# A nanobody against the strand and helix surface of a DUF4286 protein

The nanobody covered a surface of the DUF4286 domain-containing protein from Porphyromonadaceae where β-strands lie beside helices. The strands offered backbone hydrogen bonds and hydrophobic side chains to CDR3, while CDR2 and the nearby framework lay mainly against the helices. All structures and outcomes here, including any effect on binding, were predicted by computation rather than measured.

Target sequence: MILYNTTFVLAPSTEIDFLSFMREVYIPALKADVLVHTPRLHRITTQDKDANALSFALHFYAEGEPHLQDILSNTGLRIADLLVKRFGEQVLGFSTIMHEVE

Starting nanobody: DVQLVESGGGLVQPGGSLRLSCAASGFTFSLYNMGWFRQAPGKEREFIGAIDRPSGITFYAVSVKGRFTISRDNSKNTLYLQMNSLRPEDTAVYYCAASEYLTWWKRFYDYWGQGTLVTVSS

The two are predicted to dock like this:
Amino acid sequence: MILYNTTFVLAPSTEIDFLSFMREVYIPALKADVLVHTPRLHRITTQDKDANALSFALHFYAEGEPHLQDILSNTGLRIADLLVKRFGEQVLGFSTIMHEVE
Amino acid sequence: DVQLVESGGGLVQPGGSLRLSCAASGFTFSLYNMGWFRQAPGKEREFIGAIDRPSGITFYAVSVKGRFTISRDNSKNTLYLQMNSLRPEDTAVYYCAASEYLTWWKRFYDYWGQGTLVTVSS
């Protein structure tokens, strides 16, 4: 299993709209993709930052690299486009691909 | 120290193809995610696509899906962009960039090339 994590960064004023969008649009689209396993959204808590930015992590698992590529080329591309159209630069994001260490 | 140098830009007719190269030096290329951006006159720099360093997994903007292909050759420290089915709206200066992250946001890219001009003329 490969873990795909996306970290989102946004101002507190954007939180309510962001969480609504994630619950109503982004996560349902991921759950509808049969290749996507166990999507989870977490709030990232940190002691080193002022209250000027919030961070959230959304991860899911894919069986292997070809499956992850398929997800990102189809479902992932679509929901990223919707996110950008809805929030512009009010929500920034980056992703990390992680492999389990045996 | 760090340099990214794009090449391969030029004039091409609509429907044509072009391959861009980005030569990297001054950092460990195999440890960085690489991306392509473009900037048309009077517009903001636009994300085109990115490639993850160890996996080779790619991610593209909707506007170029199915037409553009990103690849990298770590042994040559070179990033490539194959552009097919070119359209007049693809006319822009094309930039390669390097980041510690897989991201579409220009803000997270640390190193940038100077750009290469692609003109698609009808």
């Amino acid at each position: 299993m490969i873990l795909y994590n996306t970290t989102f960064v946004l101002a507190p004023s954007t939180e309510i709209d962001f969480l609504s969008f994630m619950r109503e649009v982004y996560i349902p689209a991921l759950k509808a993709d049969v290749l996507v396993h166990t999507p989870r959204l977490h709030r990232i808590t940190t002691q080193d930052k002022d209250a000027n930015a919030l961070s959230f992590a959304l991860h899911f698992y894919a069986e292997g690299e070809p499956h992850l590529q398929d997800i990102l080329s189809n479902t992932g591309l679509r929901i990223a486009d919707l996110l950008v159209k809805r929030f512009g630069e009010q929500v920034l994001g980056f992703s990390t691909i992680m492999h389990e260490v045996e | 120290d760090v340099q990214l140098v794009e090449s391969g830009g030029g004039l091409v007719q609509p429907g044509g193809s072009l391959r861009l190269s980005c030569a990297a030096s001054g950092f460990t290329f195999s440890l960085y995610n690489m991306g392509w951006f473009r900037q048309a006159p009077g517009k903001e720099r636009e994300f085109i696509g990115a490639i993850d360093r160890p996996s080779g997994i790619t991610f593209y903007a909707v506007s170029v899906k199915g037409r553009f292909t990103i690849s990298r050759d770590n042994s040559k420290n070179t990033l490539y962009l194959q552009m097919n089915s070119l359209r007049p709206e693809d006319t822009a200066v094309y930039y390669c960039a390097a980041s510690e992250y897989l991201t579409w946001w220009k803000r997270f890219y640390d190193y940038w090339g100077q750009g290469t001009l692609v003109t698609v003329s009808s």

Numbering is sequential along each chain and follows no antibody scheme. All mutations were in the binder, and each candidate was built on and compared with the working design, the best one so far.

## CDR3 along the target's strands

The first candidate, L102I/W105N in CDR3, was superior by the score and became the working design. I102 kept leucine's backbone hydrogen bond to target S95 and its contact with target I97. W105 had spread over target V84, G88, E89, V91, L92 and G93, whereas the smaller asparagine touched L92 and hydrogen-bonded to the G93 backbone. Binder W104 also gained target T6 and L83, and binder F59 reached target Y4. Removing bulk may have let the loop settle, but neither mutation was tested alone.

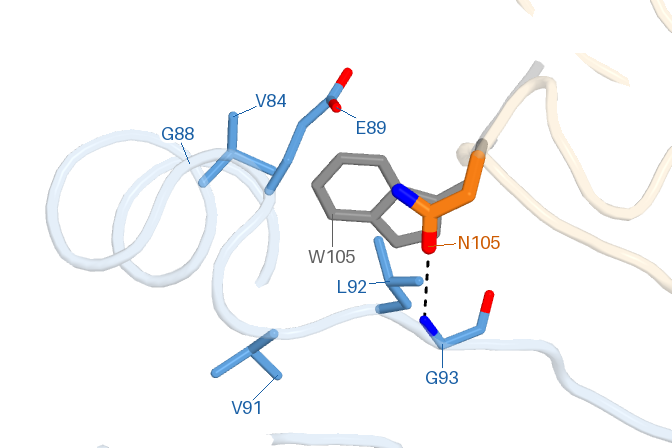
W105N is shown with target V84, E89, L92 and G93, with the old side chain gray, the new one orange and target residues blue. Dashes in these pictures mark polar contacts in a single prediction; some don't hold up in repeat predictions, and the text doesn't count them.

N105V/R107V came out about level by the score, so the working design stayed. V105 lay against target L92 and G93 without asparagine's hydrogen bond, and V107 only grazed L92, where arginine had rested. That hydrogen bond therefore seemed dispensable, at least in this pairing.

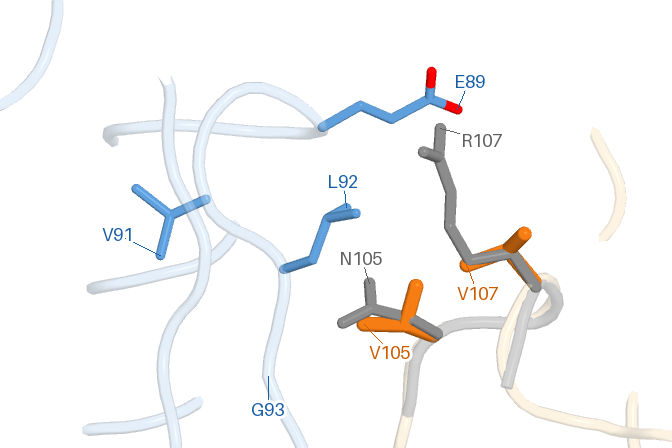
N105V/R107V is shown with target E89, V91, L92 and G93.

I102G was far inferior by the score. Isoleucine had covered target S95 and I97 while its backbone bonded to S95, and with glycine the binder could not be placed reliably. Glycine removes the side chain and loosens the backbone, both of which probably work against pairing with a strand.

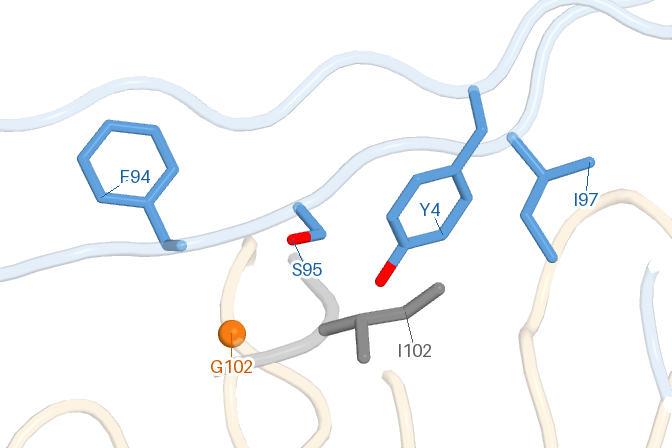
I102G is shown beside target Y4, F94, S95 and I97.

At the next position, T103P also proved far inferior. Threonine had hydrogen-bonded to the backbone of target G93 and leaned on target F94, while the proline candidate gave no dependable complex. Proline cannot donate a hydrogen bond and restricts the backbone, either of which could have disrupted this stretch.

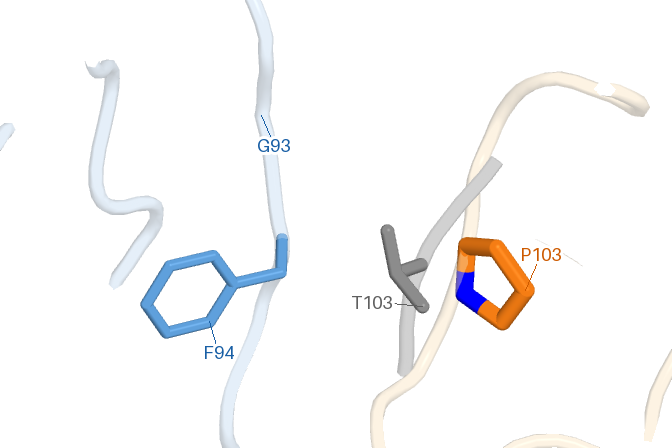
T103P is shown with target G93 and F94.

By the score, N105M was inferior by a wide margin. Methionine touched target E89, L92 and G93 but lacked the hydrogen bond to G93. Binder I57 gained target Q69, yet W104 lost target T6 and F59 lost target Y4. Since valine had been tolerated without the bond, the likelier cause was a long side chain shifting the binder.

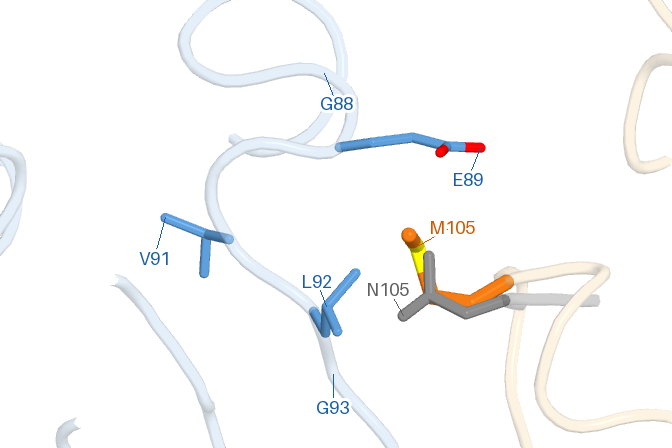
N105M is shown among target G88, E89, V91, L92 and G93.

## CDR1 and the CDR3 contact patch

N33S in CDR1 was superior by the score and was carried forward. Neither asparagine nor serine made steady contact with the target. Elsewhere, binder F59 exchanged target Y4 for L77 and A80 on a target helix. Any benefit was presumably indirect, and the contacts did not show how it arose.

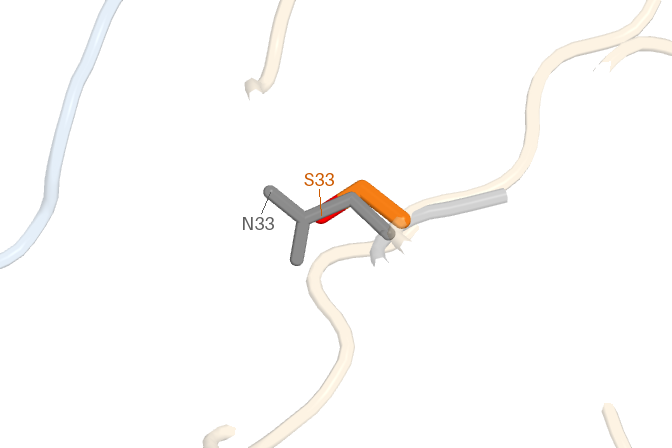
N33S is shown with no target residue close enough to be drawn.

R107Y in CDR3 left the score essentially unchanged and was not adopted. In the working design, arginine now formed a salt bridge with target E89 as well as touching target L92. Tyrosine kept only the L92 contact, suggesting that the salt bridge added little or that the ring made up for it.

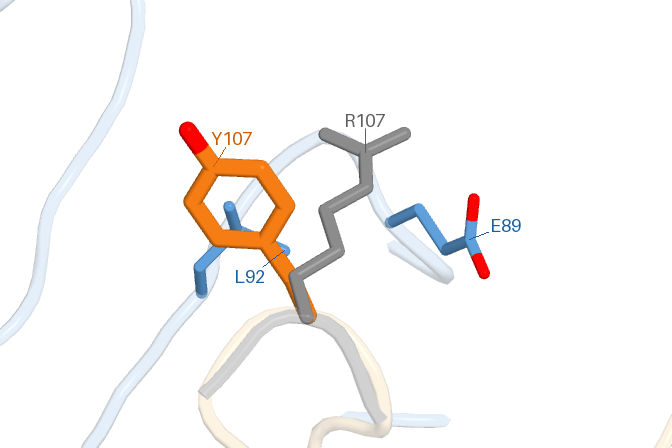
R107Y is shown with target E89 and L92.

The I102L/W104F candidate was far inferior by the score. L102 retained the backbone bond to target S95 but no longer nestled against S95 and I97. W104 had reached target T6, F8, L83 and G93, whereas phenylalanine met only target V84. Losing the large ring between strands and helix was a plausible cause, though the two effects were not separated.

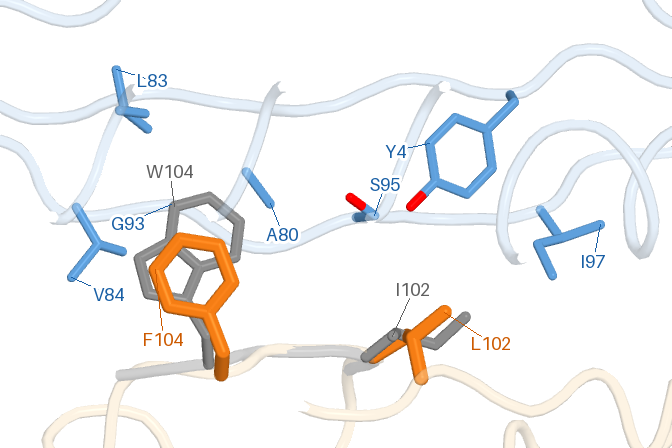
I102L/W104F is shown with target L83, V84, G93, S95 and I97.

Combining mutations as T103V/N105W gave a greatly inferior candidate. Both original residues had hydrogen-bonded to the backbone of target G93, and no trustworthy arrangement emerged without them. Valine resembles threonine in shape but lacks its hydroxyl, and tryptophan returned bulk to position 105. Either could have been responsible.

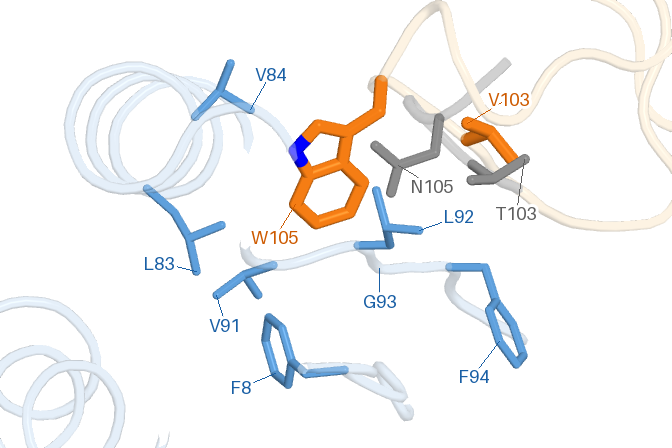
T103V/N105W is shown with target L83, V84, L92, G93 and F94.

## CDR2 at the helices and CDR3 beside it

T58S in CDR2 was far inferior by the score. Threonine had hydrogen-bonded to target Q69 through both backbone and side chain, but serine hardly reached it. Because serine keeps the hydroxyl, threonine's methyl group may have served to hold the bonding geometry.

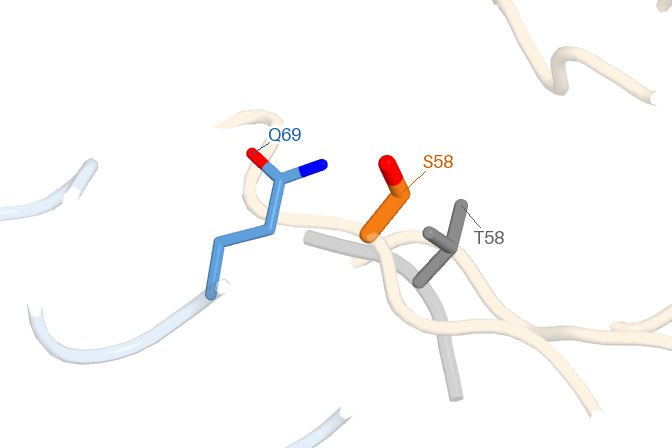
T58S is shown next to target Q69.

I57V/Y101W, spanning CDR2 and CDR3, scored as much inferior. I57 had fitted against target E65, L68 and I97, and Y101 against target F94. The candidate had no reliable placement, so a gap left by the shorter valine could not be distinguished from crowding by the larger tryptophan.

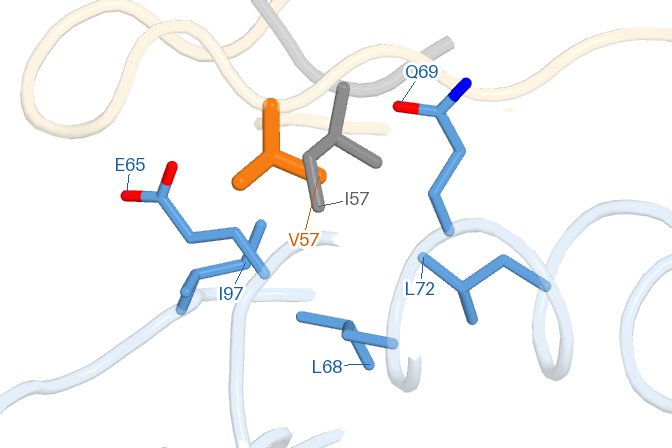
I57V is shown with target E65, L68, Q69, L72 and I97.

With D52I/F59E in CDR2, the design was again far inferior. I52 touched target I97 as aspartate had. E59 gave up the ring's contacts with target L77 and A80, instead touching target L72 and hydrogen-bonding to target Y4, while binder I57 lost target E65 and I97. A charge may have been ill suited to this hydrophobic patch, although D52I could have contributed.

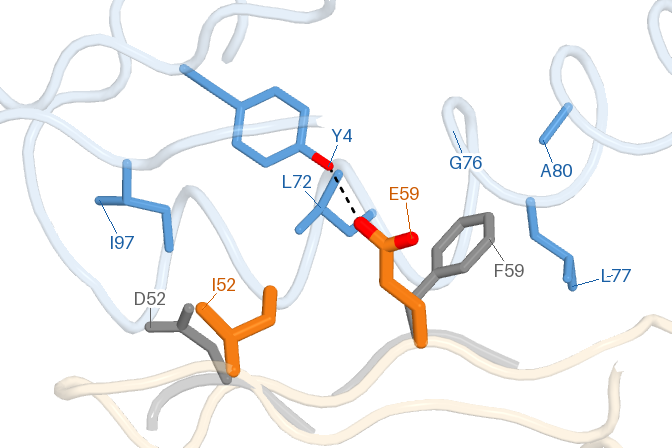
D52I/F59E is shown with target Y4, L72, L77, A80 and I97.

I57W was heavily inferior by the score. Isoleucine had bridged target E65 and L68 on a helix and I97 on a strand, and tryptophan yielded no convincing complex. Its ring was probably too large for that junction.

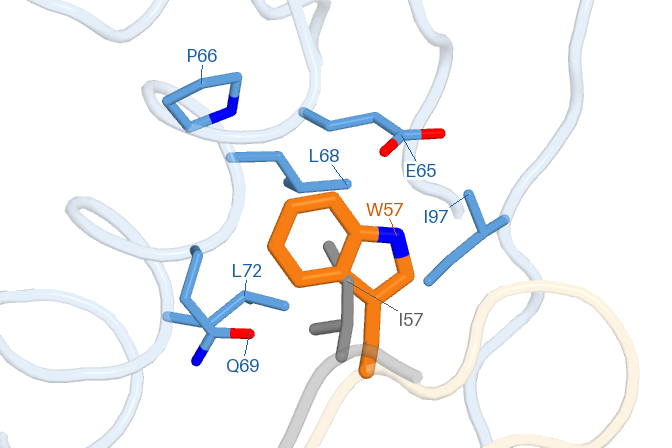
I57W is shown among target E65, P66, L68, Q69, L72 and I97.

In CDR3, I102S/T103I turned out far inferior. The original pair had followed the target strand from G93 to I97, hydrogen-bonding to G93 and S95, and the new pair left the binder's position uncertain. Serine removed hydrophobic surface and isoleucine removed a hydroxyl, and either loss would fit the earlier results at these positions.

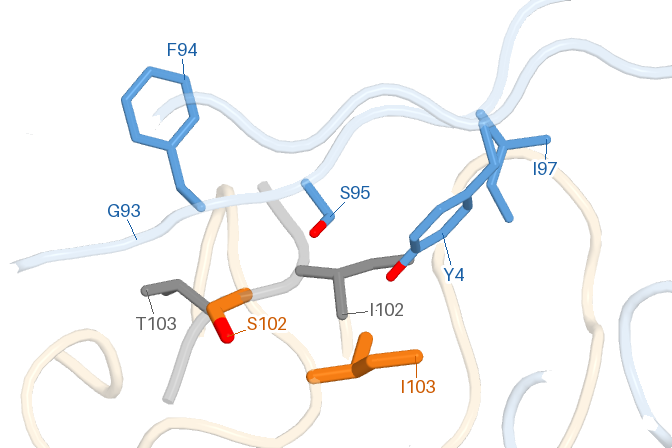
I102S/T103I is shown with target Y4, G93, F94, S95 and I97.

The score marked I57S in CDR2 as far inferior. Isoleucine's contacts with target E65, L68 and I97 gave way to a complex that could not be modelled with confidence. Together with the tryptophan result, this suggested a need for a hydrophobic side chain of moderate size.

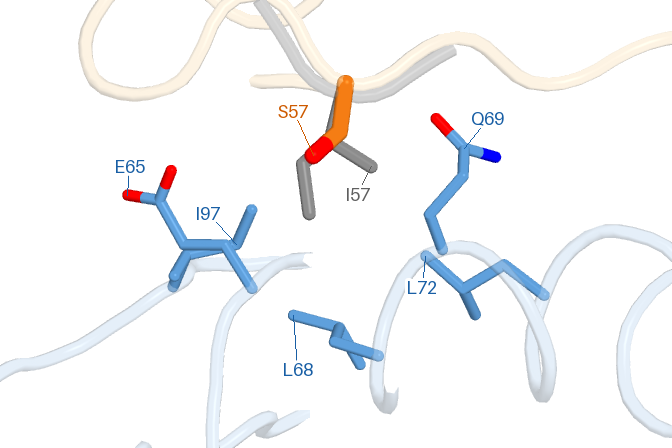
I57S, laid onto the earlier design's pose, is shown with target E65, L68, Q69, L72 and I97.

## The strand face around target Y4, T6 and I97

I102F in CDR3 was superior by the score and entered the working design. Phenylalanine preserved the contact and backbone bond with target S95 and met target Y4 in place of I97, while binder I57 lost target L68. Contact between the two aromatic rings plausibly outweighed those losses.

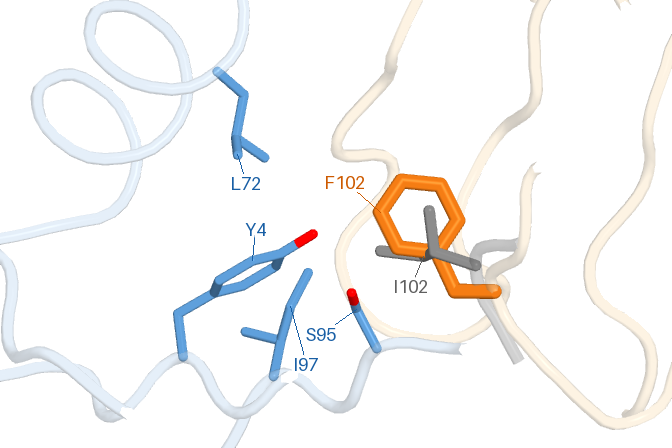
I102F is shown with target Y4, L72, S95 and I97.

W104S made the design far inferior by the score. Tryptophan had spanned target T6, F8, L83 and G93, whereas serine merely brushed target L77 and A80. Binder F59 also lost target G76 and A80, although binder K65 gained a contact with target S73. As in the candidate carrying F104, a smaller side chain apparently could not fill the space between strands and helix.

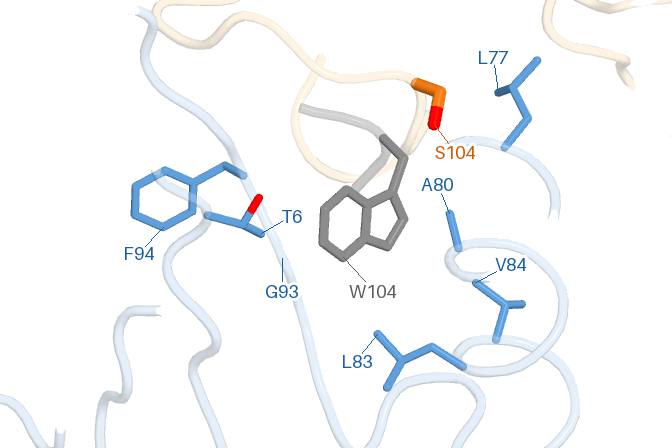
W104S is shown with target T6, L77, A80, L83 and G93.

D52E/P54D in CDR2 was superior by the score and was kept. E52 touched target I97 as aspartate had, and position 54 made no steady target contact before or after. Altered loop flexibility or charge may have helped, but the contacts did not explain the gain or assign it to either mutation.

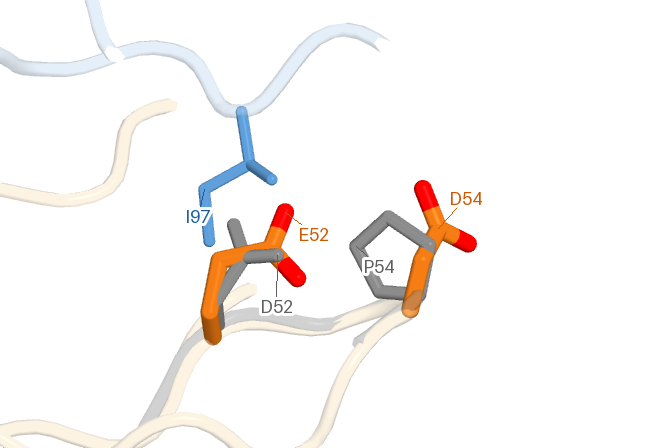
D52E/P54D is shown with target I97.

## The interface as a whole

That candidate was the best overall. It differed from the start by N33S/D52E/P54D/L102F/W105N, was far superior to it by the score, and had a confidently predicted interface.

Final nanobody: DVQLVESGGGLVQPGGSLRLSCAASGFTFSLYSMGWFRQAPGKEREFIGAIERDSGITFYAVSVKGRFTISRDNSKNTLYLQMNSLRPEDTAVYYCAASEYFTWNKRFYDYWGQGTLVTVSS

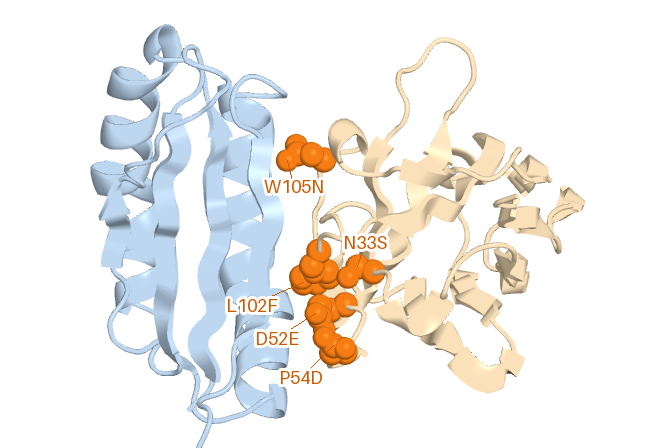
The whole final complex is shown with the target pale blue, the binder pale orange and the side chains that differ from the start as orange spheres.

The predictions favored a CDR3 that paired with the target strand at G93 and S95 and filled the space beside it. In the binder, this meant a hydrophobic residue at 102, with phenylalanine the best tried, threonine at 103 for its hydrogen bond, tryptophan at 104 reaching target T6 and L83, and a compact residue such as asparagine at 105. Binder Y101 and F108 covered target F94. Binder K106 and R107 formed salt bridges with target E89, though position 107 tolerated uncharged replacements.

At the helices, the predictions favored binder isoleucine at 57, threonine at 58 bonded to target Q69, and phenylalanine at 59 against target L72, L77 and A80, although 59 was changed only in a pair. Binder S33 and the E52/D54 combination were favored for reasons that remained unclear. The choices to avoid, as predicted, were glycine at 102, proline at 103, a smaller residue at 104, methionine at 105, a very large or small polar residue at 57, serine at 58 and possibly a charge at 59.